Interviewer: What is the target, and where does the antibody sit on it?

Designer: It is a bacterial rhodanese domain-containing protein, possibly just one domain of it. The antibody Fv is modelled against a helix and the loops nearby. All structures and binding outcomes here are computed predictions, and none has been measured.

Interviewer: The target sequence is: MVARKTIDELLAQARAGLVRVGPHEARDAIRGGALLIDIRSESQRAADGIVPDAIWFARNVLEWRCDPSCEARDDRVGGLERRLIVMCDAGYQSSLGAATLQQLGFASATDLVGGFQAWRAAGLQVAALVETSETR

The starting Fv, numbered sequentially along each chain, is: VH: EVQLVQSGAEVKKPGESLRISCKGSGYTFTSYWTEWVRQMPGKGLEWMGDIYLSLGWLTYSPSFQGHVTISADKSISTAYLQWSSLKASDTAMYYCARPPTRGGPYFGYWGQGTLVTVSS VL: DIVMTQTPLSLPVTPGEPASISCKSSQSLPKYNAGKNVLTWYLQKPGQSPQLLIYWVSKRFSGVPDRFSGSGSGTDFTLKISRVEAEDVGVYYCQNFKNSIITFGQGTKLEIK

Predicted structure:
């Protein structure tokens, strides 16, 4: 029987392998070539707005949109050496997502401490979500 | 082909206003930062600030904050550097530049420079 | 504010010989992407605009000959030219990026003896 882990233990394990970034470091990293990936829900984005220049992959498809072997991958992700910064709303589930991206070969993948809420609280740019006809 | 073409040389007197320009072509102008760099006669390079045209984001070097105005007109793919009242110490070569990639803080493409001479 | 200090300020060389230029920062430079410092080298040839040589410490820009190489980490960075050619004459600048601010070194003038 495999010993179970709590969610707090899984988060601690995920974060042990991450070099997590705050909002200001994330903005400078994006300018330096990193990619910010918003994994929030459509309703969160509609209600609170978005970070300009971030790309959006819903949490439930994140790995398939990033994995180079998948037909569903998005070419904007780039190569395995690129730093991917995962952003959720408050900085919890993004840690799990980032750790999984490291397992896919994105050795520099990490997440945003405090998520979108911290980004906005730091006074960094946010824009209204503009609906489009584009598919995911 | 990526090009940054700057406005011509200027000869001005102290107290006059001036706006110089940098027109980008061969790329999606609004998708890249545009940088401004000063080089005083016989001196090194000094970063002045930059603009990200899609969102109108501006960063000024602390040394230039409040001394110049950076702006742009995205309809004609042009960035501007402006003084409301020139000083003799503003005599310099002014370059615009952009990164080779969308976000990089390194300058892959440079304009030809605009020489500004401010003298009594 | 970060101060970037280049040495030497003047570098006379004989064609065909190696050259080395040091750039030291007053603070450790950040690693925003792929574990590499954001440290850049430019060459300004006489009468020309600056041109990008090396970015991310060691990555050569397109068209830059492989006789140019960059190295270093933290506060200490080096540009090397394995065999100087006459066309390499000019002023070399290092450049950083930290906390949204860009700073250049004071320059190193490379001259042919």
């Amino acid at each position: 029987m495999v010993a179970r882990k709590t969610i707090d233990e899984l988060l601690a394990q995920a974060r042990a392998g991450l070099v997590r970034v705050g909002p200001h470091e994330a903005r400078d990293a994006i300018r330096g070539g990193a990619l910010l990936i918003d994994i929030r829900s459509e309703s969160q984005r509609a209600a609170d707005g978005i970070v300009p220049d971030a790309i959006w992959f819903a949490r439930n498809v994140l790995e398939w949109r990033c994995d180079p072997s998948c037909e569903a991958r998005d070419d904007r992700v780039g190569g395995l050496e690129r730093r991917l910064i995962v952003m959720c709303d408050a900085g919890y589930q993004s840690s799990l997502g980032a750790a999984t991206l490291q397992q896919l070969g994105f050795a520099s993948a990490t997440d945003l401490v405090g998520g979108f809420q911290a980004w906005r609280a730091a006074g960094l740019q946010v824009a209204a979500l503009v609906e489009t006809s584009e598919t995911r | 082909e990526v090009q940054l073409v700057q406005s011509g040389a200027e000869v001005k007197k102290p107290g006059e206003s001036l706006r110089i320009s940098c027109k980008g072509s061969g790329y999606t102008f609004t998708s890249y930062w545009t940088e401004w760099v000063r080089q005083m006669p016989g001196k090194g390079l000094e970063w002045m600030g930059d603009i990200y045209l899609s969102l109108g984001w501006l960063t000024y070097s602390p040394s230039f904050q409040g001394h110049v105005t950076i702006s742009a007109d995205k309809s004609i793919s042009t960035a501007y550097l402006q003084w409301s009242s020139l000083k003799a110490s503003d005599t310099a070569m002014y370059y615009c530049a952009r990164p080779p990639t969308r976000g990089g803080p390194y300058f892959g493409y440079w304009g030809q420079g605009t020489l500004v001479t401010v003298s009594s | 504010d970060i101060v970037m200090t280049q040495t030497p300020l003047s570098l006379p060389v004989t064609p065909g010989e190696p050259a080395s230029i040091s750039c030291k920062s007053s603070q450790s430079l950040p690693k925003y992407n792929a574990g590499k410092n954001v440290l850049t080298w430019y060459l300004q040839k006489p009468g020309q605009s600056p041109q990008l040589l090396i970015y991310w410490v060691s990555k050569r820009f397109s068209g830059v000959p492989d006789r140019f190489s960059g190295s270093g980490s933290g506060t200490d960075f080096t540009l090397k030219i394995s065999r100087v050619e006459a066309e390499d004459v000019g002023v070399y600048y290092c450049q950083n990026f930290k906390n949204s601010i860009i700073t250049f070194g004071q320059g190193t003038k490379l001259e042919i003896k």

What holds them together?

Designer: Target Arg31 is central. It forms salt bridges with VH Glu35 and VH Asp50, while VH Trp33, VH Pro105 and VL Phe97 pack against it. VL Ser100 hydrogen-bonds to target Arg27 and Asp28, and VL Tyr32 lies against target Asp28 and Ala29.

Interviewer: What does VH G103T+P105V, in CDR-H3, do?

Designer: It gives a predicted gain and becomes the parent, the design that later candidates build on. VH Gly103 only grazed target Arg31, whereas threonine reaches target Ile30 and Asp53. Valine keeps proline's packing on that arginine. VH Gly104 loses a backbone hydrogen bond, but VL Tyr32 gains one to target Arg83. The branched side chains may fill the space better, though neither can be credited alone.

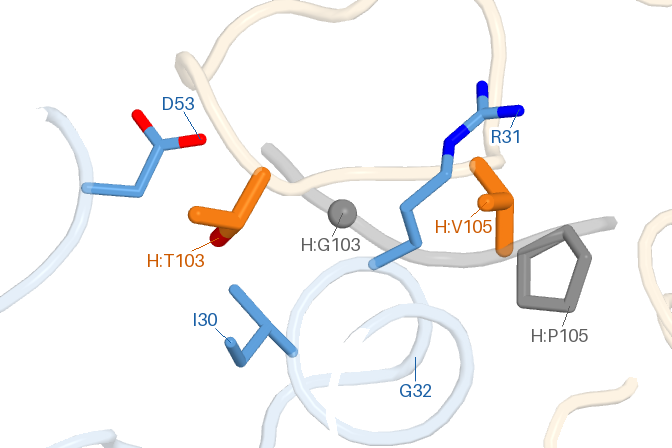
VH G103T+P105V near target Ile30, Arg31 and Asp53, with old side chains gray, new ones orange and target residues blue. The close-ups each come from a single predicted structure, whose polar contacts are dashed; a bond that most other predictions lack is treated as absent in the text.

Interviewer: And VH W33F+L55Y with VL Y32F+F97M?

Designer: Predicted affinity is far lower, so the parent stays. No reliable pose emerges. VH Trp33 and VL Phe97 both lay against target Arg31, VH Leu55 against target Pro52, and VL Tyr32 against the helix end. Any of these changes could matter.

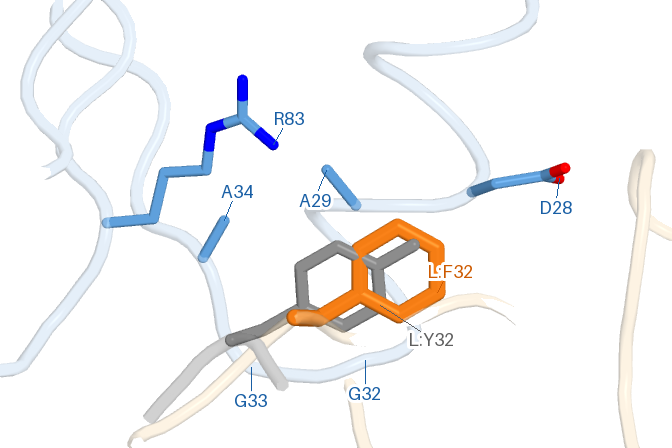
VL Y32F near target Asp28, Ala29, Gly32 and Arg83.

Interviewer: What about VL A34V+S100P?

Designer: That is a large predicted loss, with no dependable placement, and it is dropped. VL Ala34 only brushed target Glu81, but VL Ser100 hydrogen-bonded to target Arg27 and Asp28. Proline has neither a hydroxyl nor a backbone NH, which may explain the loss.

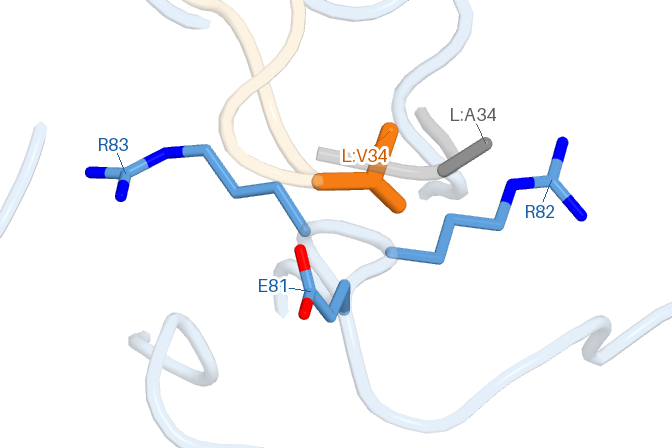
VL A34V, overlaid on the parent's pose, near target Glu81, Arg82 and Arg83.

Interviewer: How does VH L55Q, in CDR-H2, fare?

Designer: The modelled interaction gets stronger, making this the new parent. Leucine touched target Pro52 and Gln125, while glutamine keeps only the proline. Those contacts don't explain the gain, but a polar amide may suit this edge, beside target Asp53.

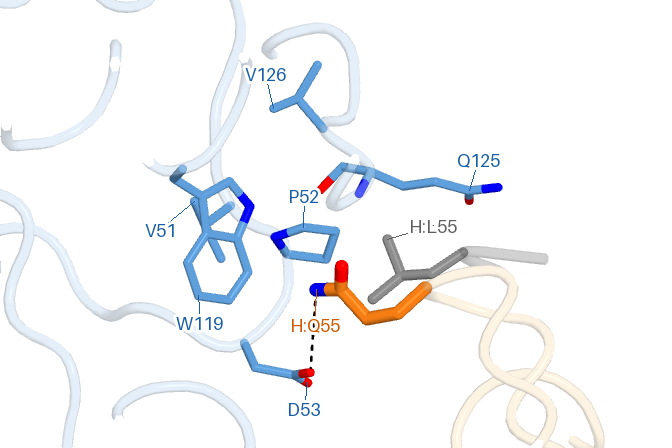
VH L55Q near target Pro52, Asp53 and Gln125.

Interviewer: Then VH Q55L+W57F+T103G with VL A34G?

Designer: The predicted effect is negative, and the parent stands. Leucine regains target Gln125, but VH Phe57 keeps only target Arg27, losing tryptophan's reach to target Trp119 and Leu124. VH Gly103 gives up the packing on target Ile30, and VL Gly34 stays peripheral. Undoing two earlier mutations plausibly contributes.

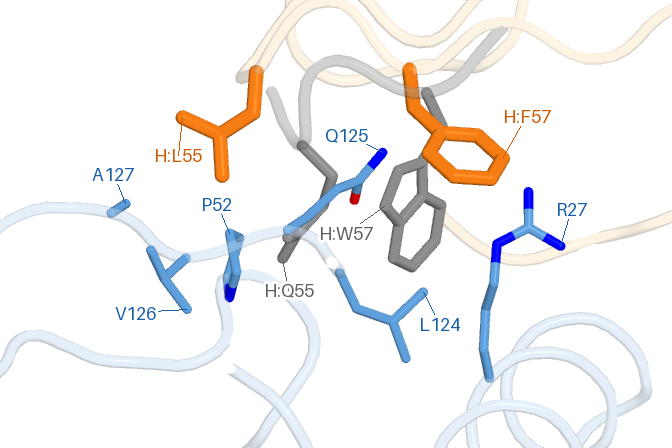
VH Q55L+W57F near target Arg27, Pro52, Leu124 and Gln125, with the parent overlaid on the new pose.

Interviewer: What of VH W33F with VL N33G+A34G+I102F?

Designer: This is predicted to boost binding, and all four are carried forward. VH Phe33 still packs on target Arg31, and VL Phe102 joins it where isoleucine hardly reached. In CDR-L1, VL Asn33 hydrogen-bonded to the backbone of target Gly33. Its replacement bonds backbone to backbone with target Gly32 and Arg83, while VL Gly34 makes only faint contact. The glycines may let the loop settle closer, but the credit belongs to the set.

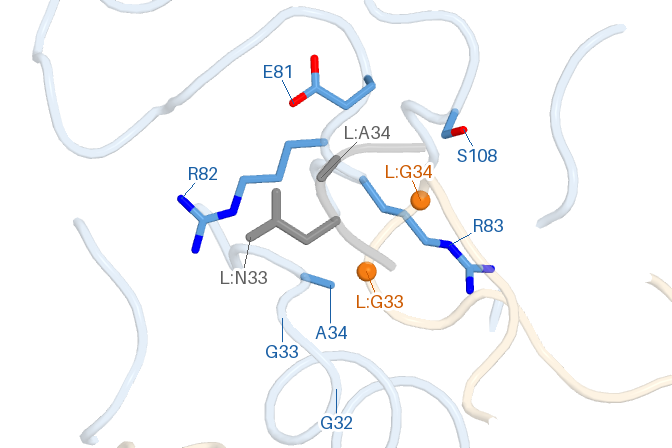
VL N33G+A34G near target Gly32, Gly33, Glu81 and Arg83.

Interviewer: What happens with VL Y32F alone?

Designer: The modelled interaction gets much weaker, so tyrosine stays. The ring still rests on target Asp28, Ala29 and Gly32, yet neighbouring VL Gly33 loses both backbone hydrogen bonds. Only a hydroxyl is removed, so I infer that it helps seat the loop, although no bond from it is evident.

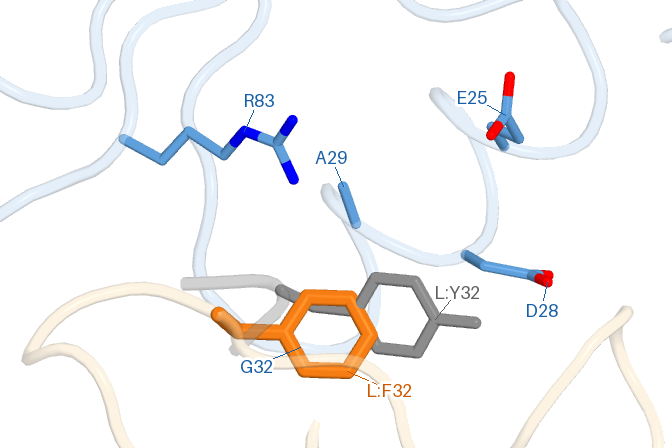
VL Y32F near target Glu25, Asp28, Ala29 and Gly32.

Interviewer: And VH Y52F+G104L with VL Y32R+F102L?

Designer: Predicted affinity falls sharply, and the candidate is set aside without a trustworthy pose. It removes the VL Tyr32 ring from the helix and the VL Phe102 ring from target Arg31. It also enlarges VH Gly104, whose backbone bonds to that arginine in this parent. VH Tyr52 was only a marginal contact.

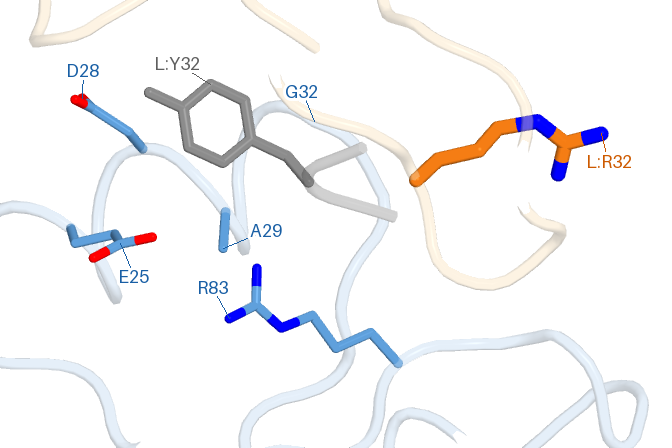
VL Y32R, overlaid on the parent's pose, near target Asp28, Ala29 and Gly32.

Interviewer: How about VH W57F+V105A with VL Y32F+N99D?

Designer: A large predicted loss leaves the parent unchanged. VH Phe57 keeps target Arg27. VH Ala105 gains a backbone bond to target Arg31 but loses target Gly32, and VL Phe32 loses target Asp28. VL Asp99 puts a negative charge near that same aspartate. VL Y32F was costly alone, so it may be enough here.

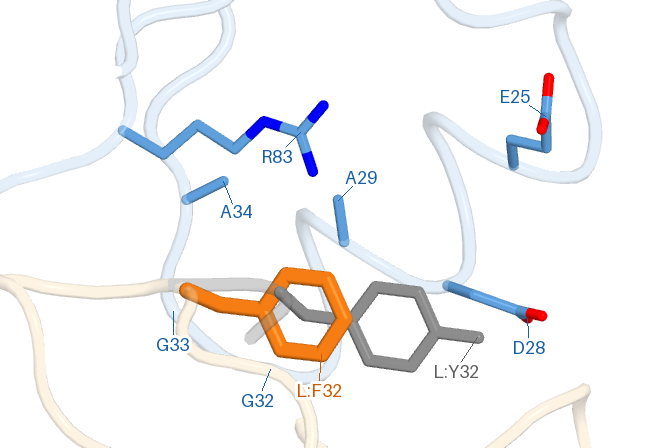
VL Y32F near target Asp28, Ala29, Gly32 and Gly33.

Interviewer: What comes of VH G56R+W57S with VL G34N+S100N?

Designer: The predicted effect is strongly negative, and none is kept. The pose is too uncertain to read. Serine probably cannot cover target Arg27 as VH Trp57 did, and asparagine may not reproduce the bonds from VL Ser100 to target Asp28. Both lightly touching glycines also gain bulk.

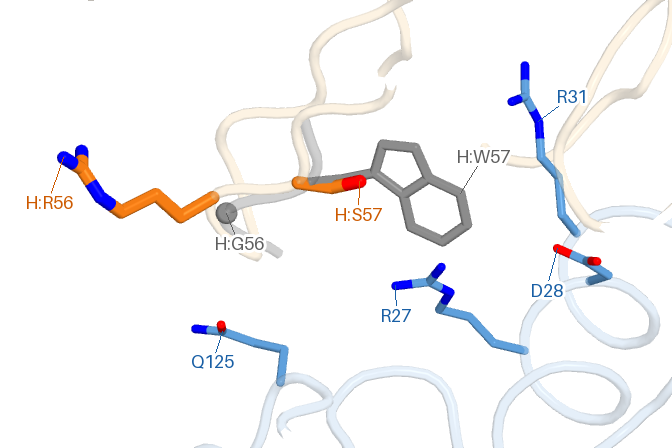
VH G56R+W57S, overlaid on the parent's pose, near target Arg27 and Gln125.

Interviewer: And VH G104L by itself?

Designer: Predicted affinity is lower, so glycine remains. Its backbone hydrogen bond to target Arg31 gives way to a glancing leucine contact, and VH Thr103 comes off that arginine. VH Val105 gains a backbone bond there, apparently without compensating. The turn may need glycine's flexibility.

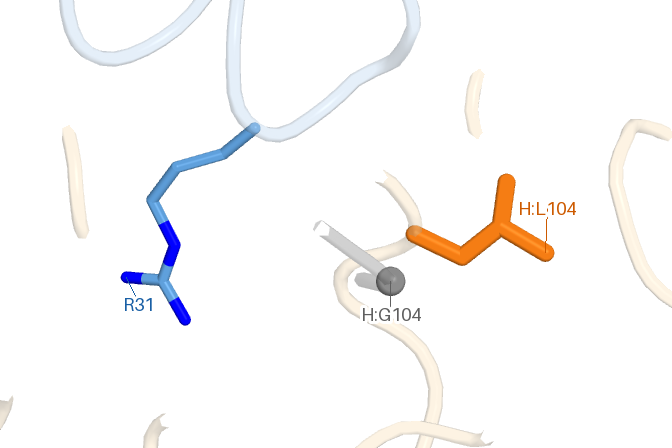
VH G104L beside target Arg31.

Interviewer: What does VL G34P do?

Designer: It is predicted to diminish binding and is not retained. Glycine skimmed target Glu81, Arg83 and Ser108, and proline skims target Gly32 and Glu81. Such faint contacts explain little, though proline's rigid backbone may constrain the loop.

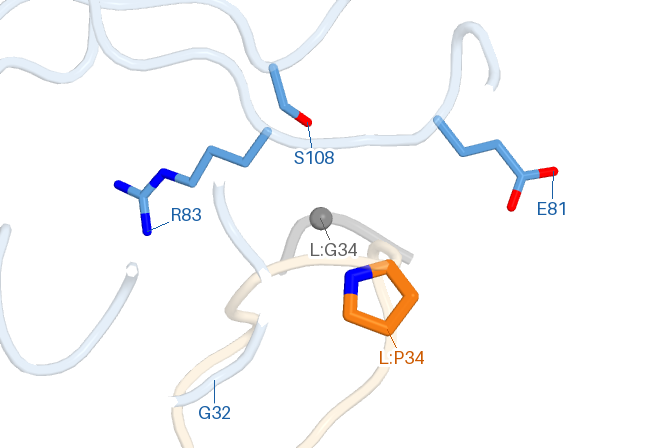
VL G34P near target Gly32, Glu81, Arg83 and Ser108.

Interviewer: What about VH F33L+E35D with VL Y32W+S100G?

Designer: The modelled interaction weakens greatly, so the parent holds. VH Leu33 and VH Asp35 preserve the packing and salt bridge with target Arg31, and VL Trp32 covers the same residues as tyrosine. However, VL Gly100 loses serine's side-chain bond to target Asp28, and VL Gly33 loses both backbone bonds. New bonds from VH Gln55 and VH Thr103 do not seem to make up for that.

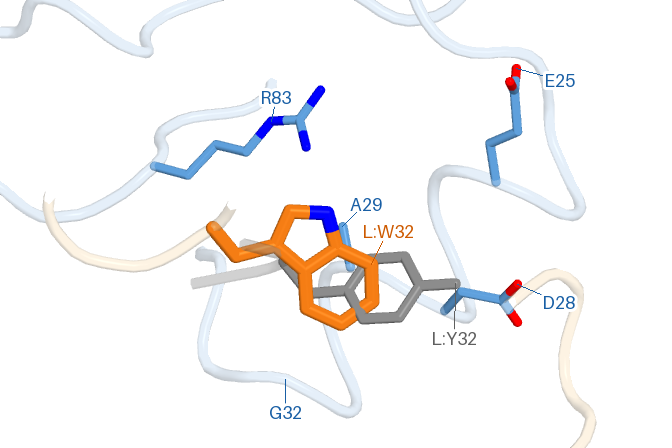
VL Y32W near target Asp28, Ala29, Gly32 and Arg83.

Interviewer: And VH G104D with VL Y32N+F97S+N99W?

Designer: This brings a steep predicted loss and no credible pose, and it is discarded. Small polar residues replace the rings of VL Tyr32 and VL Phe97, which covered target Asp28 and its neighbours. VH Gly104 is lost too, and tryptophan adds bulk where VL Asn99 scarcely touched. Their separate costs are unknown.

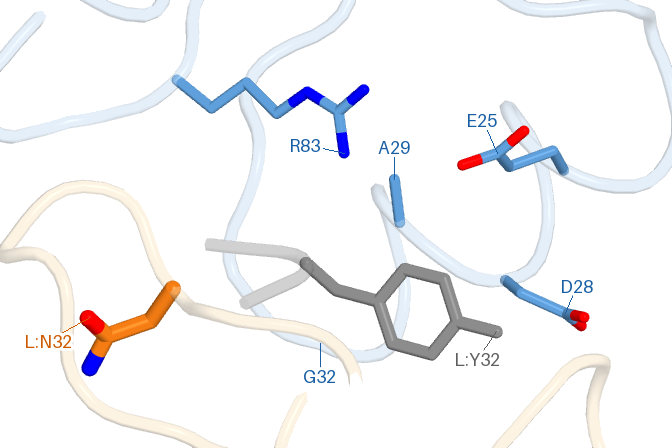
VL Y32N, overlaid on the parent's pose, near target Asp28, Ala29 and Gly32.

Interviewer: How does VL G33H compare?

Designer: Its predicted effect is negative, so glycine stays. Histidine packs on target Gly33 and keeps the backbone bond to target Arg83, but loses the one to target Gly32. A side chain here probably hinders the close backbone approach.

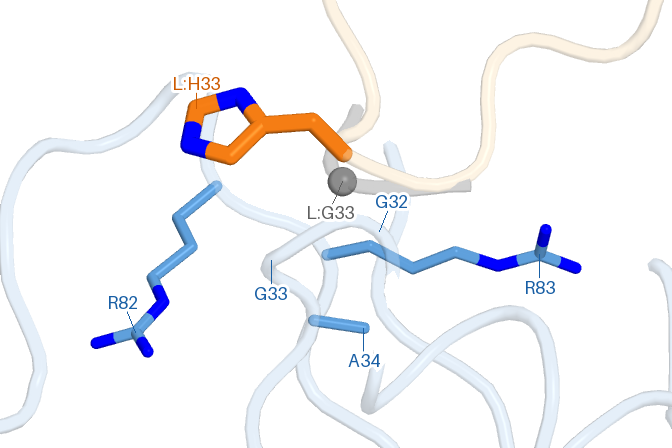
VL G33H near target Gly32, Gly33 and Arg83.

Interviewer: And VH W57L+G104W+V105S with VL G35F?

Designer: Predicted affinity is much lower, and the parent is kept. The pose shifts. VH Leu57 still meets target Arg27, and VL Phe35 packs on target Glu81, which glycine only brushed. But VH Trp104 loses glycine's bond to target Arg31, and VH Ser105 trades packing for a backbone bond. VH Thr103 leaves the arginine too, echoing VH G104L.

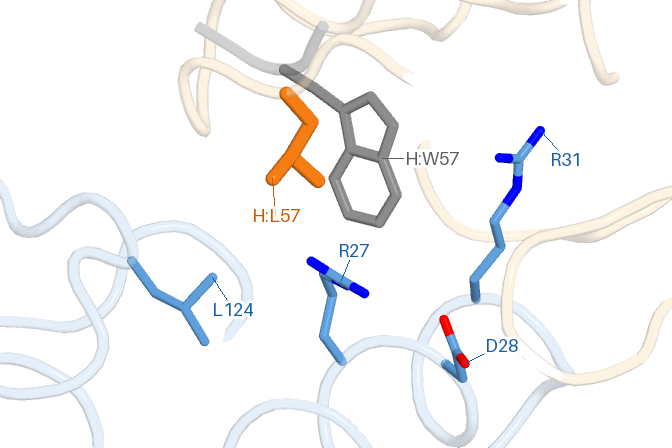
VH W57L near target Arg27, Asp28, Arg31 and Leu124.

Interviewer: Which design comes out best overall?

Designer: The one with VH W33F+L55Q+G103T+P105V and VL N33G+A34G+I102F. Its predicted affinity is far higher than the starting design's, and its modelled interface is moderately confident.

Its sequence is: VH: EVQLVQSGAEVKKPGESLRISCKGSGYTFTSYFTEWVRQMPGKGLEWMGDIYLSQGWLTYSPSFQGHVTISADKSISTAYLQWSSLKASDTAMYYCARPPTRTGVYFGYWGQGTLVTVSS VL: DIVMTQTPLSLPVTPGEPASISCKSSQSLPKYGGGKNVLTWYLQKPGQSPQLLIYWVSKRFSGVPDRFSGSGSGTDFTLKISRVEAEDVGVYYCQNFKNSIFTFGQGTKLEIK

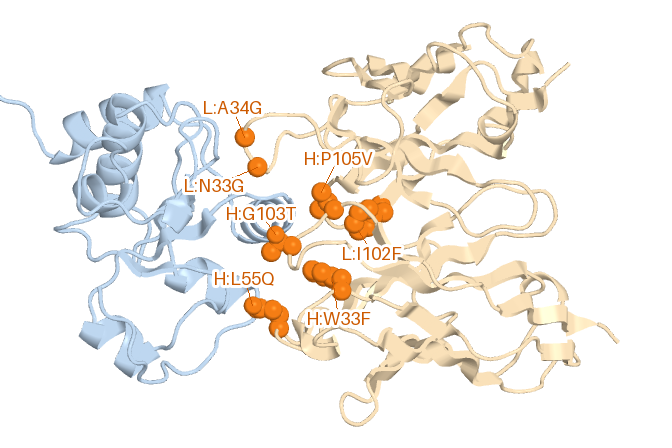
The final complex, with the target pale blue, the binder pale orange and side chains that differ from the start as orange spheres.

Interviewer: So what does this target want from a binder?

Designer: The predictions favor enclosing target Arg31. Acidic VH Glu35 and VH Asp50 meet its charge, aromatic VH Phe33, VL Phe97 and VL Phe102 pack against it, and branched VH Thr103 and VH Val105 fill in around it.

Along the helix, they favor VL Tyr32 with its hydroxyl, VL Ser100 bonding to target Asp28, and VH Trp57 over target Arg27. At the edge, polar VH Gln55 touches target Pro52 and, in the final model, hydrogen-bonds to target Asp53.

They also favor glycine at VH 104 and VL 33, where the backbone does the bonding, and a flexible residue at VL 34. Avoid bulk or rigidity at those turns, and avoid replacing VL Tyr32, even with a ring that keeps the same contacts.